The binder covers a mixed surface on a LarC family nickel insertion protein: helices that offer small side chains and exposed backbone, beside strands and loops where charged groups surround a hydrophobic spot. All structures and binding changes here are computed predictions, not laboratory observations.

Target sequence: MNQNEVISILECQMDDMTGEALGFAMEKLLEAGALDVYHTPIYMKKSRPGVLLTTLAPKKLESTLTNILLEETTTLGVRASASTRTILERKIVTVDTPYGPIRTKQAIKDGRIIRALPEYEDVKRVAREHNLPFQKVYRAVLDTKHE

Starting nanobody sequence: QVQLVESGGGLVQAGGSLRLSCAASGRTFDIRAMGWFRQAPGKEREIVGAIFWKAGITYYADSVRGRVTISRDYAQNTVYLQMNSLKPEDTAVYYCAAVDLRYVEFEDFEPAAYYWGQGTQVTVSS

Backbone model:
């Protein structure tokens, strides 16, 4: 059980980036291993509207992701802080449905599967291949019993 | 569906070098990262290193840092593990693994690795 995993929180704020440039930066951060990237509308000094860009990073990737932030945004600096988090054990399994195999993420607590959710892209692919509604394929995964 | 096939294992003398390859086929556009893992007899599987596929960013386990290099051939969907200055304790089955793009928010390569190769044996003699 992963109780107090430490991650880095990287922050910077800008009032001078286009949405397209911000989107490019966010995509690069995710591709380079960021756990999540999001922005928050804020008002900066002189009441200028801007965005706070927040990157959740594995500690081992803090320097790499900081460099991407410095290169791909207009910020002159990046704030880093540490945060603990509690996360569930998770396991990716393939569920055999009447329509084919679908990858499924199981959330596990205390040795028990507490939920299992099909992977969206697999459901979408199978639904399109069989000309079925998304929900029909999705439900087939949920109706498949697991120990 | 992604298939991974390792090659390049074998017997090598201590101090020698070896290059492992892992070719990916199938739905490879979903791959976010590829990694190398190894399992010595009687030991748990451990990460050797990994590469984030599109960004080309690499990292390595401390036990092999400075002695291994991971690189990719993006056009051939192939990742390489170059191992130098090999030691007998590097003897293991080496596995290639791939991490799906949709699981990046859970950080760890090992829990997120879904596609695995069959493994290739590396034996380092003294």
């Amino acid at each position: 059980m992963n109780q107090n995993e430490v991650i880095s929180i990287l922050e910077c704020q800008m009032d001078d980036m286009t949405g397209e440039a911000l989107g490019f930066a966010m995509e690069k951060l995710l591709e380079a291993g960021a756990l999540d990237v999001y922005h928050t509308p804020i008002y900066m000094k002189k009441s200028r509207p801007g965005v706070l860009l927040t990157t959740l990073a594995p500690k081992k990737l803090e320097s790499t992701l900081t460099n991407i932030l410095l290169e791909e945004t207009t910020t002159l600096g990046v704030r880093a802080s540490a945060s603990t988090r509690t996360i569930l054990e998770r396991k990716i399994v393939t569920v055999d449905t009447p329509y084919g195999p679908i990858r499924t993420k199981q959330a596990i607590k205390d040795g028990r599967i507490i939920r299992a959710l099909p992977e969206y892209e697999d459901v979408k692919r199978v639904a399109r291949e069989h000309n079925l509604p998304f929900q029909k394929v999705y439900r087939a995964v949920l109706d498949t019993k697991h120990e | 569906q992604v298939q991974l096939v390792e090659s390049g294992g074998g017997l090598v003398q201590a101090g020698g070098s070896l290059r492992l390859s892992c070719a990916a086929s199938g739905r490879t556009f979903d791959i976010r990262a590829m990694g190398w893992f190894r399992q010595a007899p009687g030991k748990e599987r451990e990460i050797v290193g990994a590469i984030f596929w599109k960004a080309g960013i690499t990292y390595y386990a401390d036990s092999v840092r400075g002695r291994v290099t991971i690189s990719r051939d993006y056009a051939q969907n192939t990742v390489y593990l170059q191992m130098n200055s090999l030691k007998p304790e590097d003897t293991a089955v080496y596995y290639c693994a791939a991490v799906d793009l949709r699981y990046v928010e859970f950080e760890d390569f090992e829990p997120a690795a879904y596609y695995w190769g069959q493994g290739t044996q590396v034996t380092v003699s003294s």

Numbering is sequential along each chain, without an antibody scheme. The nanobody's binding loops are CDR1, CDR2 and CDR3. Each variant makes one or more swaps in the baseline, the best binder so far.

## Variant 1: Ile57 to Leu

Is Ile57 to Leu, in CDR2, predicted to give the target a stronger partner?

Result: No, a weaker one. Binder Ile57 rests against target Thr64, while the leucine variant has no reliable pose. Both side chains are hydrophobic but branch differently, so shape probably matters here. Ile57 stays.

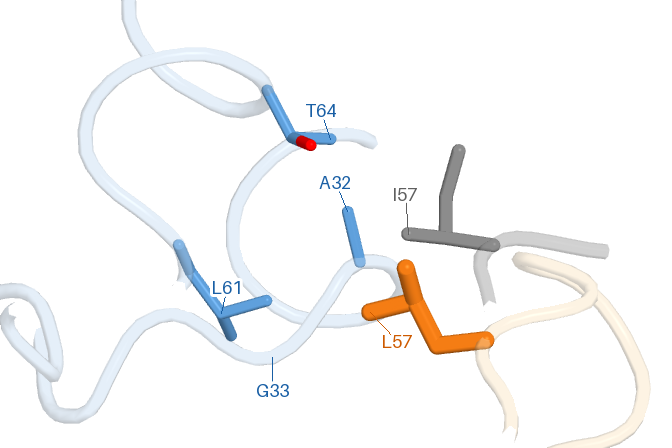
Ile57 to Leu, with the old side chain gray, the new one orange, and target Ala32, Gly33, Leu61 and Thr64 blue. These views use one predicted model apiece and draw its polar contacts as dashes; a bond that most other predictions lack is treated as absent in the text.

## Variant 2: Arg102 to Ser

Does Arg102 to Ser, in CDR3, tighten or loosen the modelled complex?

Result: It loosens the complex. Although close to the like charge of target Arg103, binder Arg102 touches target Glu121 and forms a salt bridge with Glu119. The serine variant cannot be placed confidently, perhaps because so short a side chain offers little contact. The baseline stands.

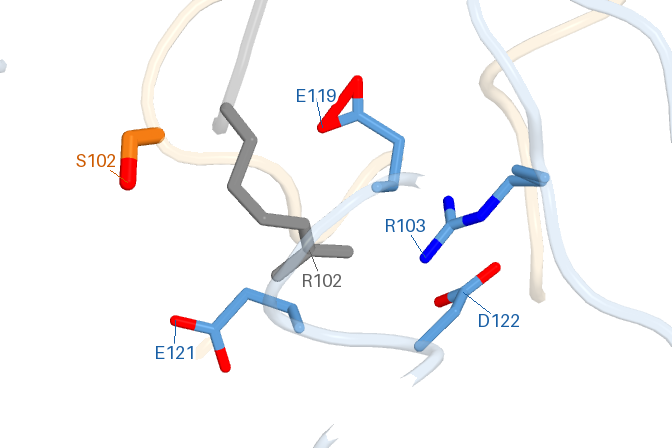
Arg102 to Ser near target Arg103, Glu119, Glu121 and Asp122.

## Variant 3: Arg32 to Val

After Arg32 to Val, in CDR1, is the binder expected to attach better?

Result: No, less well. Binder Arg32 hydrogen-bonds to the backbone of target Leu30. Valine's side chain cannot do so, which may explain the loss, though its pose is uncertain. Arg32 stays.

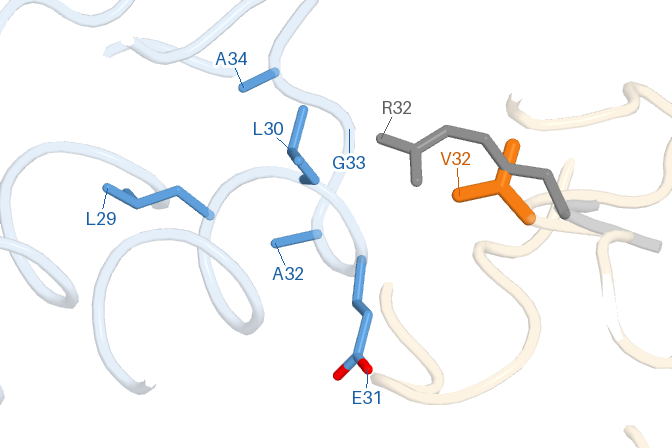
Arg32 to Val beside the target stretch from Leu29 to Ala34.

## Variant 4: Tyr115 to Pro

Is Tyr115 to Pro, in CDR3, predicted to improve on the baseline?

Result: No, it is a step backward. Binder Tyr115 hydrogen-bonds to target Arg103, and no dependable pose emerges with proline. Proline lacks the hydroxyl and restricts the backbone, and either could be responsible. The swap is dropped.

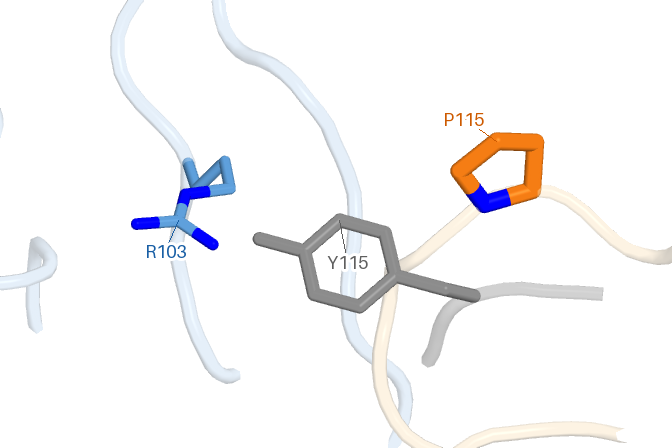
Tyr115 to Pro beside target Arg103.

## Variant 5: Arg102 to Glu

Does Arg102 to Glu give better predicted affinity than the baseline has?

Result: No, poorer affinity. The swap removes the arginine that pairs with target Glu119 and leaves the pose unresolved. In the old arrangement, glutamate would probably be repelled by target Glu119 and Glu121. The starting design remains the baseline.

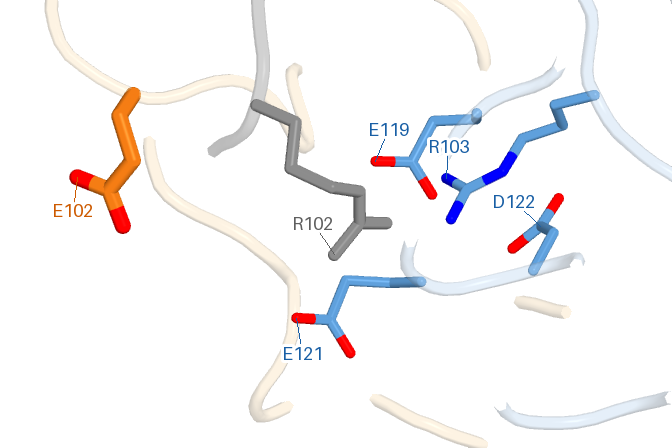
Arg102 to Glu, laid onto the earlier pose, near target Arg103, Glu119, Glu121 and Asp122.

## Variant 6: Arg102 to Tyr and Tyr103 to Arg

Do Arg102 to Tyr and Tyr103 to Arg, both in CDR3, make a stronger predicted partner?

Result: Yes, a far stronger one. Previously, binder Arg102 met target Glu119 and Glu121, while binder Tyr103 lay against target Ile92, Lys105 and Glu119. Now the pose shifts. Binder Tyr102 rests on target Leu30 and Glu31, and binder Arg103 lies along target Leu30 and Leu35, forming a salt bridge with Asp36.

Elsewhere, binder Asp62 gains a salt bridge to target Lys60, and binder Leu101 reaches target Glu119. In exchange, binder Arg32 loses its hydrogen bond, binder Tyr114 leaves target Ile92, and binder Glu105 approaches the like charge of target Glu5. The gain plausibly reflects this whole rearrangement, so neither swap gets sole credit. Both enter the baseline.

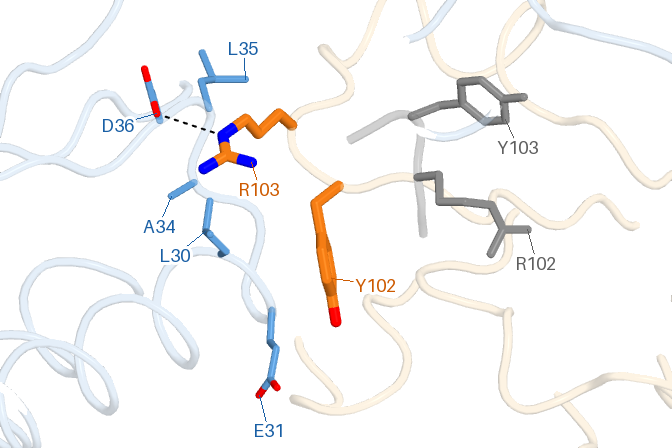
Arg102 to Tyr and Tyr103 to Arg, with the old binder laid onto the new pose, near target Leu30, Glu31, Leu35 and Asp36.

## Variant 7: Ala112 to Ile

Does Ala112 to Ile, in CDR3, tighten or loosen the computed complex?

Result: It loosens it greatly. Binder Ala112 only grazes target Ile92 and Arg103, and the isoleucine variant finds no convincing pose. Isoleucine branches right beside the backbone, which may put bulk where the loop cannot accept it. Ala112 stays.

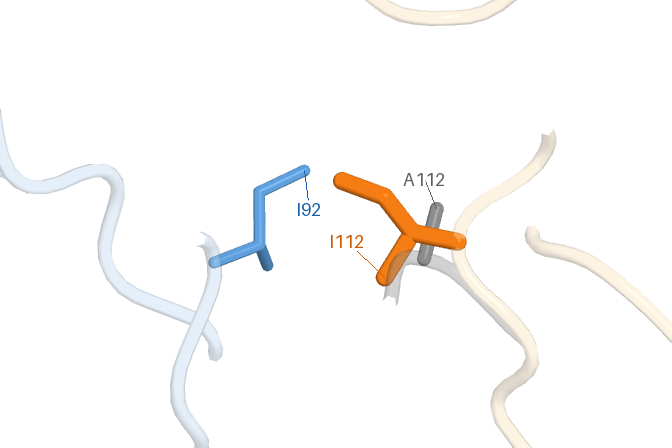
Ala112 to Ile, laid onto the earlier pose, beside target Ile92.

## Variant 8: Phe52 to Ile

After Phe52 to Ile, in CDR2, is the binder predicted to attach better?

Result: No, much less well. Binder Phe52 covers target Ala32, Gly33 and Leu61, whereas isoleucine's contacts cannot be assigned. A flat ring probably suits the shallow surface of alanine and glycine better than a branched chain does. Phe52 stays.

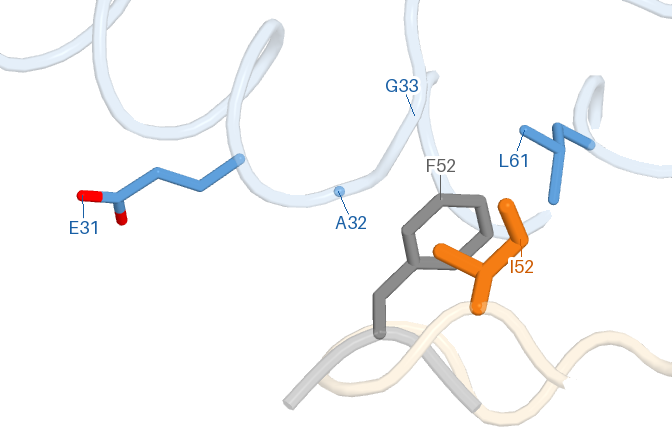
Phe52 to Ile near target Glu31, Ala32, Gly33 and Leu61.

## Variant 9: Asp100 to Leu and Tyr114 to Phe

Are Asp100 to Leu and Tyr114 to Phe, in CDR3, together a predicted improvement?

Result: No, a large step backward. Binder Asp100 forms a salt bridge with target Arg103, and binder Tyr114 leans on target Thr94 and Arg103. The variant has no trustworthy pose. Losing the charge pair is a plausible cause, but its effect cannot be separated from losing the tyrosine hydroxyl. Neither swap is kept.

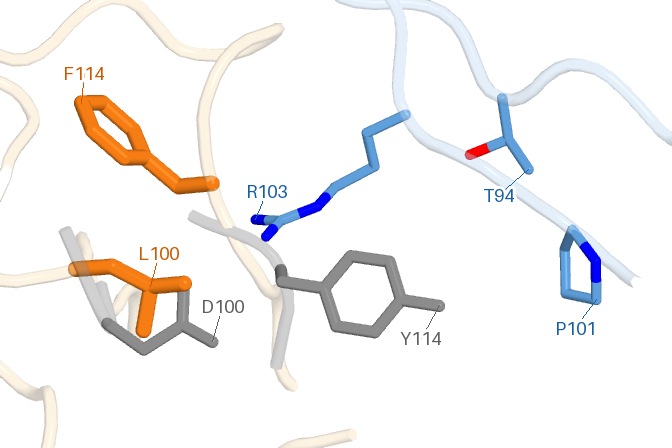
Asp100 to Leu and Tyr114 to Phe near target Thr94, Pro101 and Arg103.

## Variant 10: Tyr102 to Asp and Tyr114 to Gln

Do Tyr102 to Asp and Tyr114 to Gln give better computed affinity?

Result: No, far poorer affinity. Binder Tyr102 covers target Leu30 and Glu31, and binder Tyr114 covers target Thr94 and Arg103. Without both rings, the binder's placement is uncertain. Lost packing at either site could contribute, as could an acid near target Glu31. Both tyrosines stay.

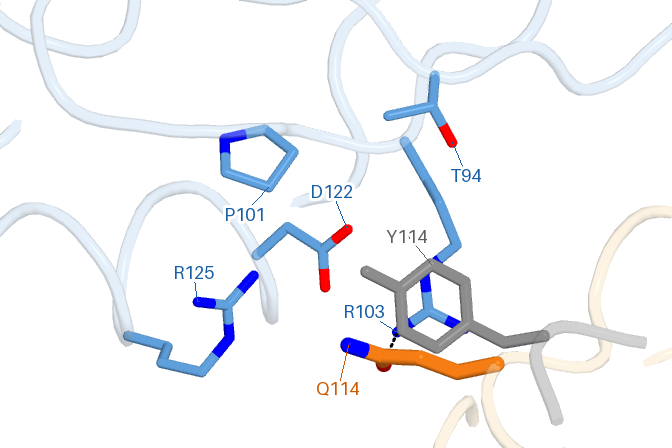
Tyr114 to Gln near target Thr94, Pro101, Arg103, Asp122 and Arg125.

## Variant 11: Asp108 to Leu

Is Asp108 to Leu, in CDR3, expected to give the target a stronger partner?

Result: No, a much weaker one. Binder Asp108 sits against target Arg90 in a salt bridge. Leucine yields no settled pose, probably because it cannot complement that positive charge. Asp108 stays.

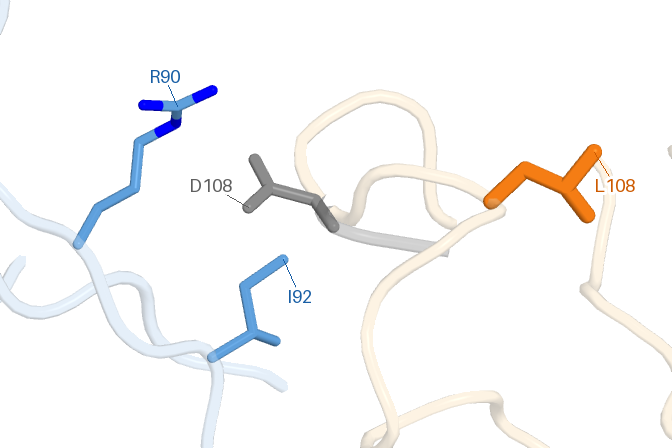
Asp108 to Leu, laid onto the earlier pose, near target Arg90 and Ile92.

## Variant 12: Ala112 to Leu

Does Ala112 to Leu tighten or loosen the modelled complex?

Result: It tightens the complex. Where alanine hardly reaches, binder Leu112 presses against target Ile92 and Arg103, and its backbone hydrogen-bonds to that arginine. Binder Asp108 also gains contact with target Ile92. Since isoleucine fares so poorly here, leucine's more distant branch point seems to matter as well as its hydrophobicity. Leu112 joins the baseline.

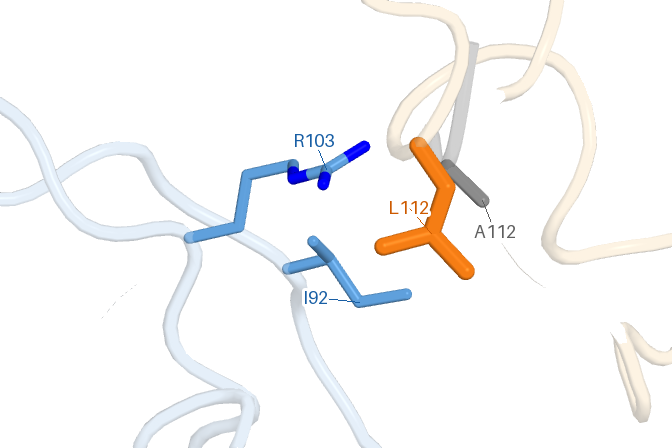
Ala112 to Leu beside target Ile92 and Arg103.

## Variant 13: Phe52 to Tyr

After Phe52 to Tyr, is the binder expected to attach better?

Result: No, less well. Binder Tyr52 still covers target Ala32 and Gly33 but loses Leu61. Binder Ile57 also leaves target Ala32, and the backbone of binder Tyr60 loses its hydrogen bond to target Lys60. The added hydroxyl may nudge CDR2 out of place. Phe52 stays.

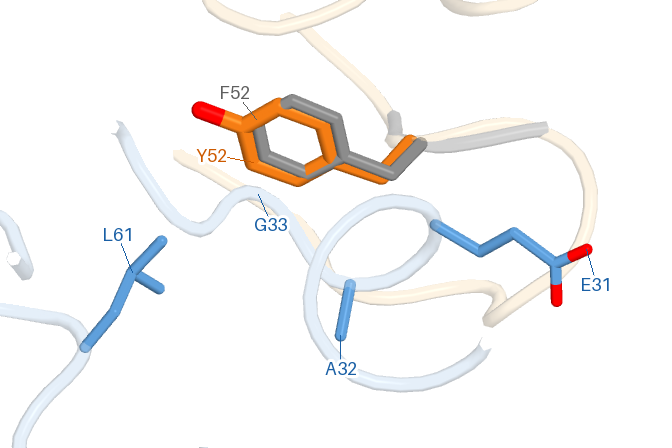
Phe52 to Tyr near target Glu31, Ala32, Gly33 and Leu61.

## Variant 14: Asp108 to Arg

Is Asp108 to Arg predicted to improve on the baseline?

Result: No, it is a large step backward. Binder Asp108 forms salt bridges with target Arg90 and Lys105 and touches Ile92. In a shifted pose, arginine instead hydrogen-bonds to target Gln3 and touches Ile87. Binder Pro111 gains a backbone hydrogen bond with target Ile92, but binder Tyr60 and Asp62 lose their bonds to target Lys60, and binder Leu101 leaves target Arg103. Charge repulsion probably drives the shift. The swap is dropped.

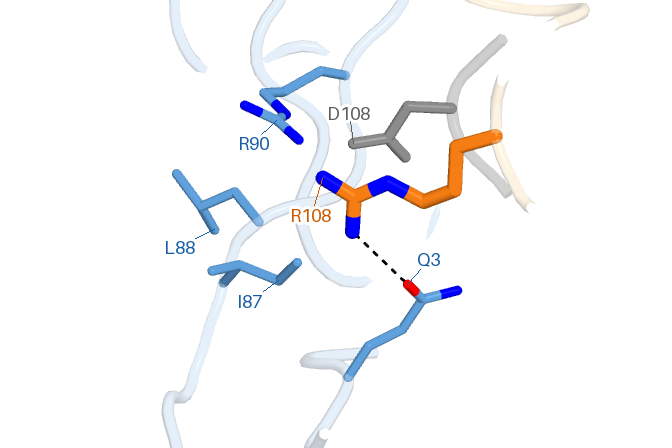
Asp108 to Arg, with the old binder laid onto the new pose, near target Gln3, Ile87, Leu88 and Arg90.

## Variant 15: Asp100 to Tyr and Tyr114 to His

Do Asp100 to Tyr and Tyr114 to His give better predicted affinity?

Result: No, far poorer affinity. Binder position 100 loses its salt bridge to target Arg103 and finds no lasting contact. Binder His114 still touches that arginine but lacks the tyrosine's hydrogen bond to target Arg125. The pose shifts, and binder Tyr60, Asp62 and Leu101 lose the same contacts as in variant 14. New ones, including a salt bridge from binder Glu107 to target Lys60, apparently do not compensate. Either swap could be responsible, and neither is kept.

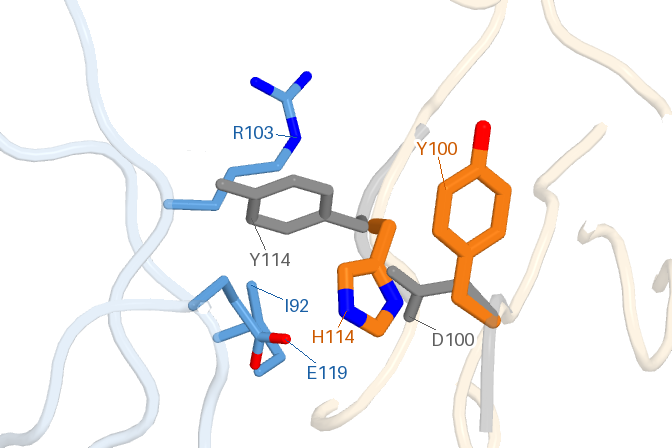
Asp100 to Tyr and Tyr114 to His, with the old binder laid onto the new pose, near target Ile92, Arg103 and Glu119.

## Variant 16: Tyr102 to Arg

Does Tyr102 to Arg make a stronger predicted partner for the target?

Result: No, a far weaker one. Restoring arginine removes the ring that lies on target Leu30 and Glu31 and leaves no clear pose. This single swap shows that Tyr102 matters in the present loop, perhaps through its packing or by avoiding a second positive charge beside binder Arg103. Tyr102 stays.

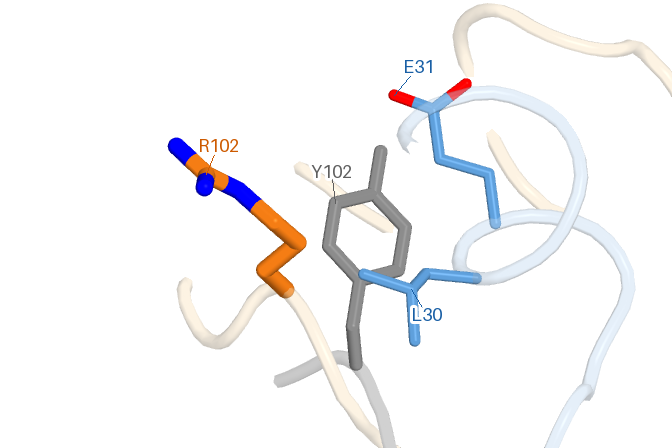
Tyr102 to Arg beside target Leu30 and Glu31.

## Variant 17: Ile57 to Asn

Does Ile57 to Asn tighten or loosen the computed complex?

Result: It tightens the complex. Binder Asn57 keeps isoleucine's contacts with target Ala32 and Thr64 and adds a hydrogen bond to the Ala32 backbone. That bond, which neither an isoleucine nor a leucine side chain can make, probably explains the gain. Asn57 joins the baseline.

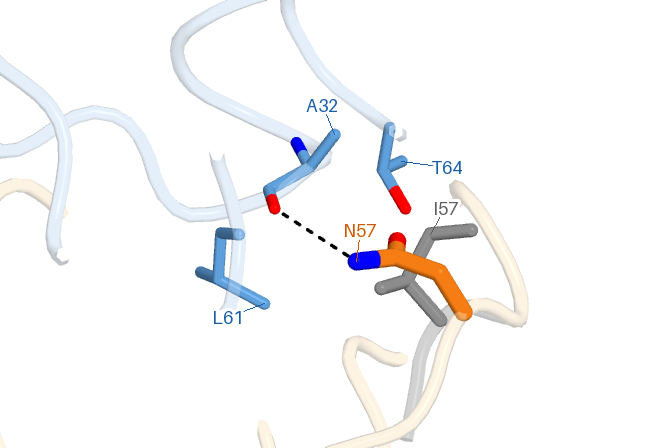
Ile57 to Asn near target Ala32, Leu61 and Thr64.

## Variant 18: Lys54 to Tyr

After Lys54 to Tyr, in CDR2, is the binder predicted to attach better?

Result: No, about as before. Both side chains rest on target Glu31, suggesting that a positive charge is not essential here. Binder Tyr60 loses its backbone hydrogen bond to target Lys60, with no evident net cost. The baseline keeps Lys54.

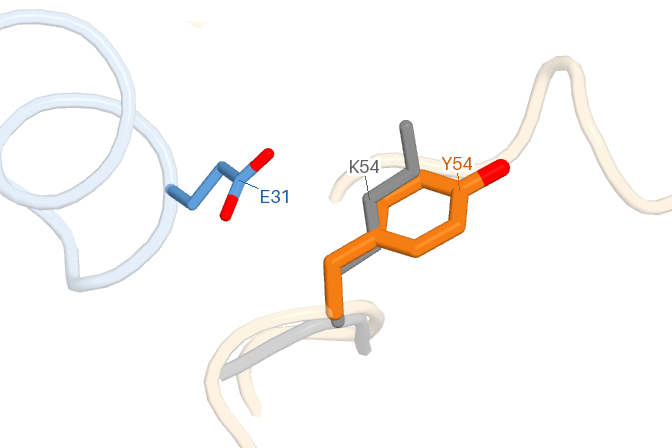
Lys54 to Tyr beside target Glu31.

## What this target wants

The best design carries Ile57 to Asn, Arg102 to Tyr, Tyr103 to Arg and Ala112 to Leu. It is predicted to bind far better than the starting nanobody, with a confidently modelled interface.

Final sequence: QVQLVESGGGLVQAGGSLRLSCAASGRTFDIRAMGWFRQAPGKEREIVGAIFWKAGNTYYADSVRGRVTISRDYAQNTVYLQMNSLKPEDTAVYYCAAVDLYRVEFEDFEPLAYYWGQGTQVTVSS

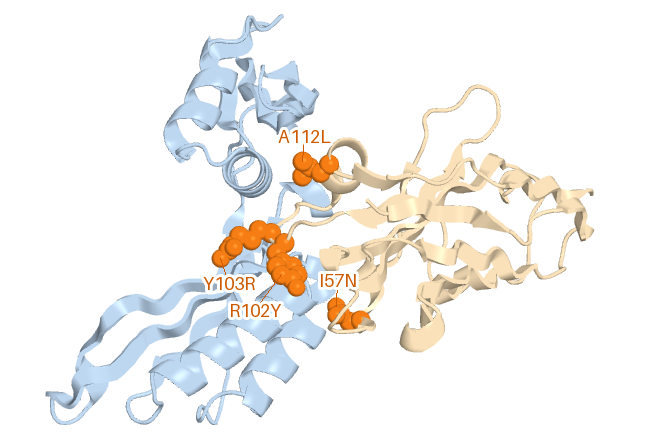
The whole final complex, with the target pale blue, the binder pale orange, and side chains that differ from the start as orange spheres.

The predictions favor an interface carried mainly by CDR3. Binder Tyr102 supplies a ring over target Leu30 and Glu31, while binder Arg103 reaches target Asp36. Acids face the target's basic residues: binder Asp100 pairs with target Arg103, Glu105 with target Arg85, Glu107 with target Arg90, and Asp108 with target Arg90 and Lys105. Binder Leu112 provides hydrophobic bulk against target Ile92 and Arg103.

In CDR2, they favor phenylalanine at 52 over target Ala32, Gly33 and Leu61, and a compact hydrogen-bonding side chain at 57. Position 54 accepts lysine or tyrosine. Nearby, the binder's framework residues Tyr60 and Asp62 hold target Lys60.

The predictions disfavor isoleucine or tyrosine at binder position 52, leucine at 57, a return to arginine at 102, loss of the acid at 108, and isoleucine at 112. Changing Asp100 and Tyr114 together also fares poorly, as do valine at 32, serine or glutamate at 102, and proline at 115 in the starting design. Overall, they favor matched charges and closely fitting shapes over hydrophobic bulk alone.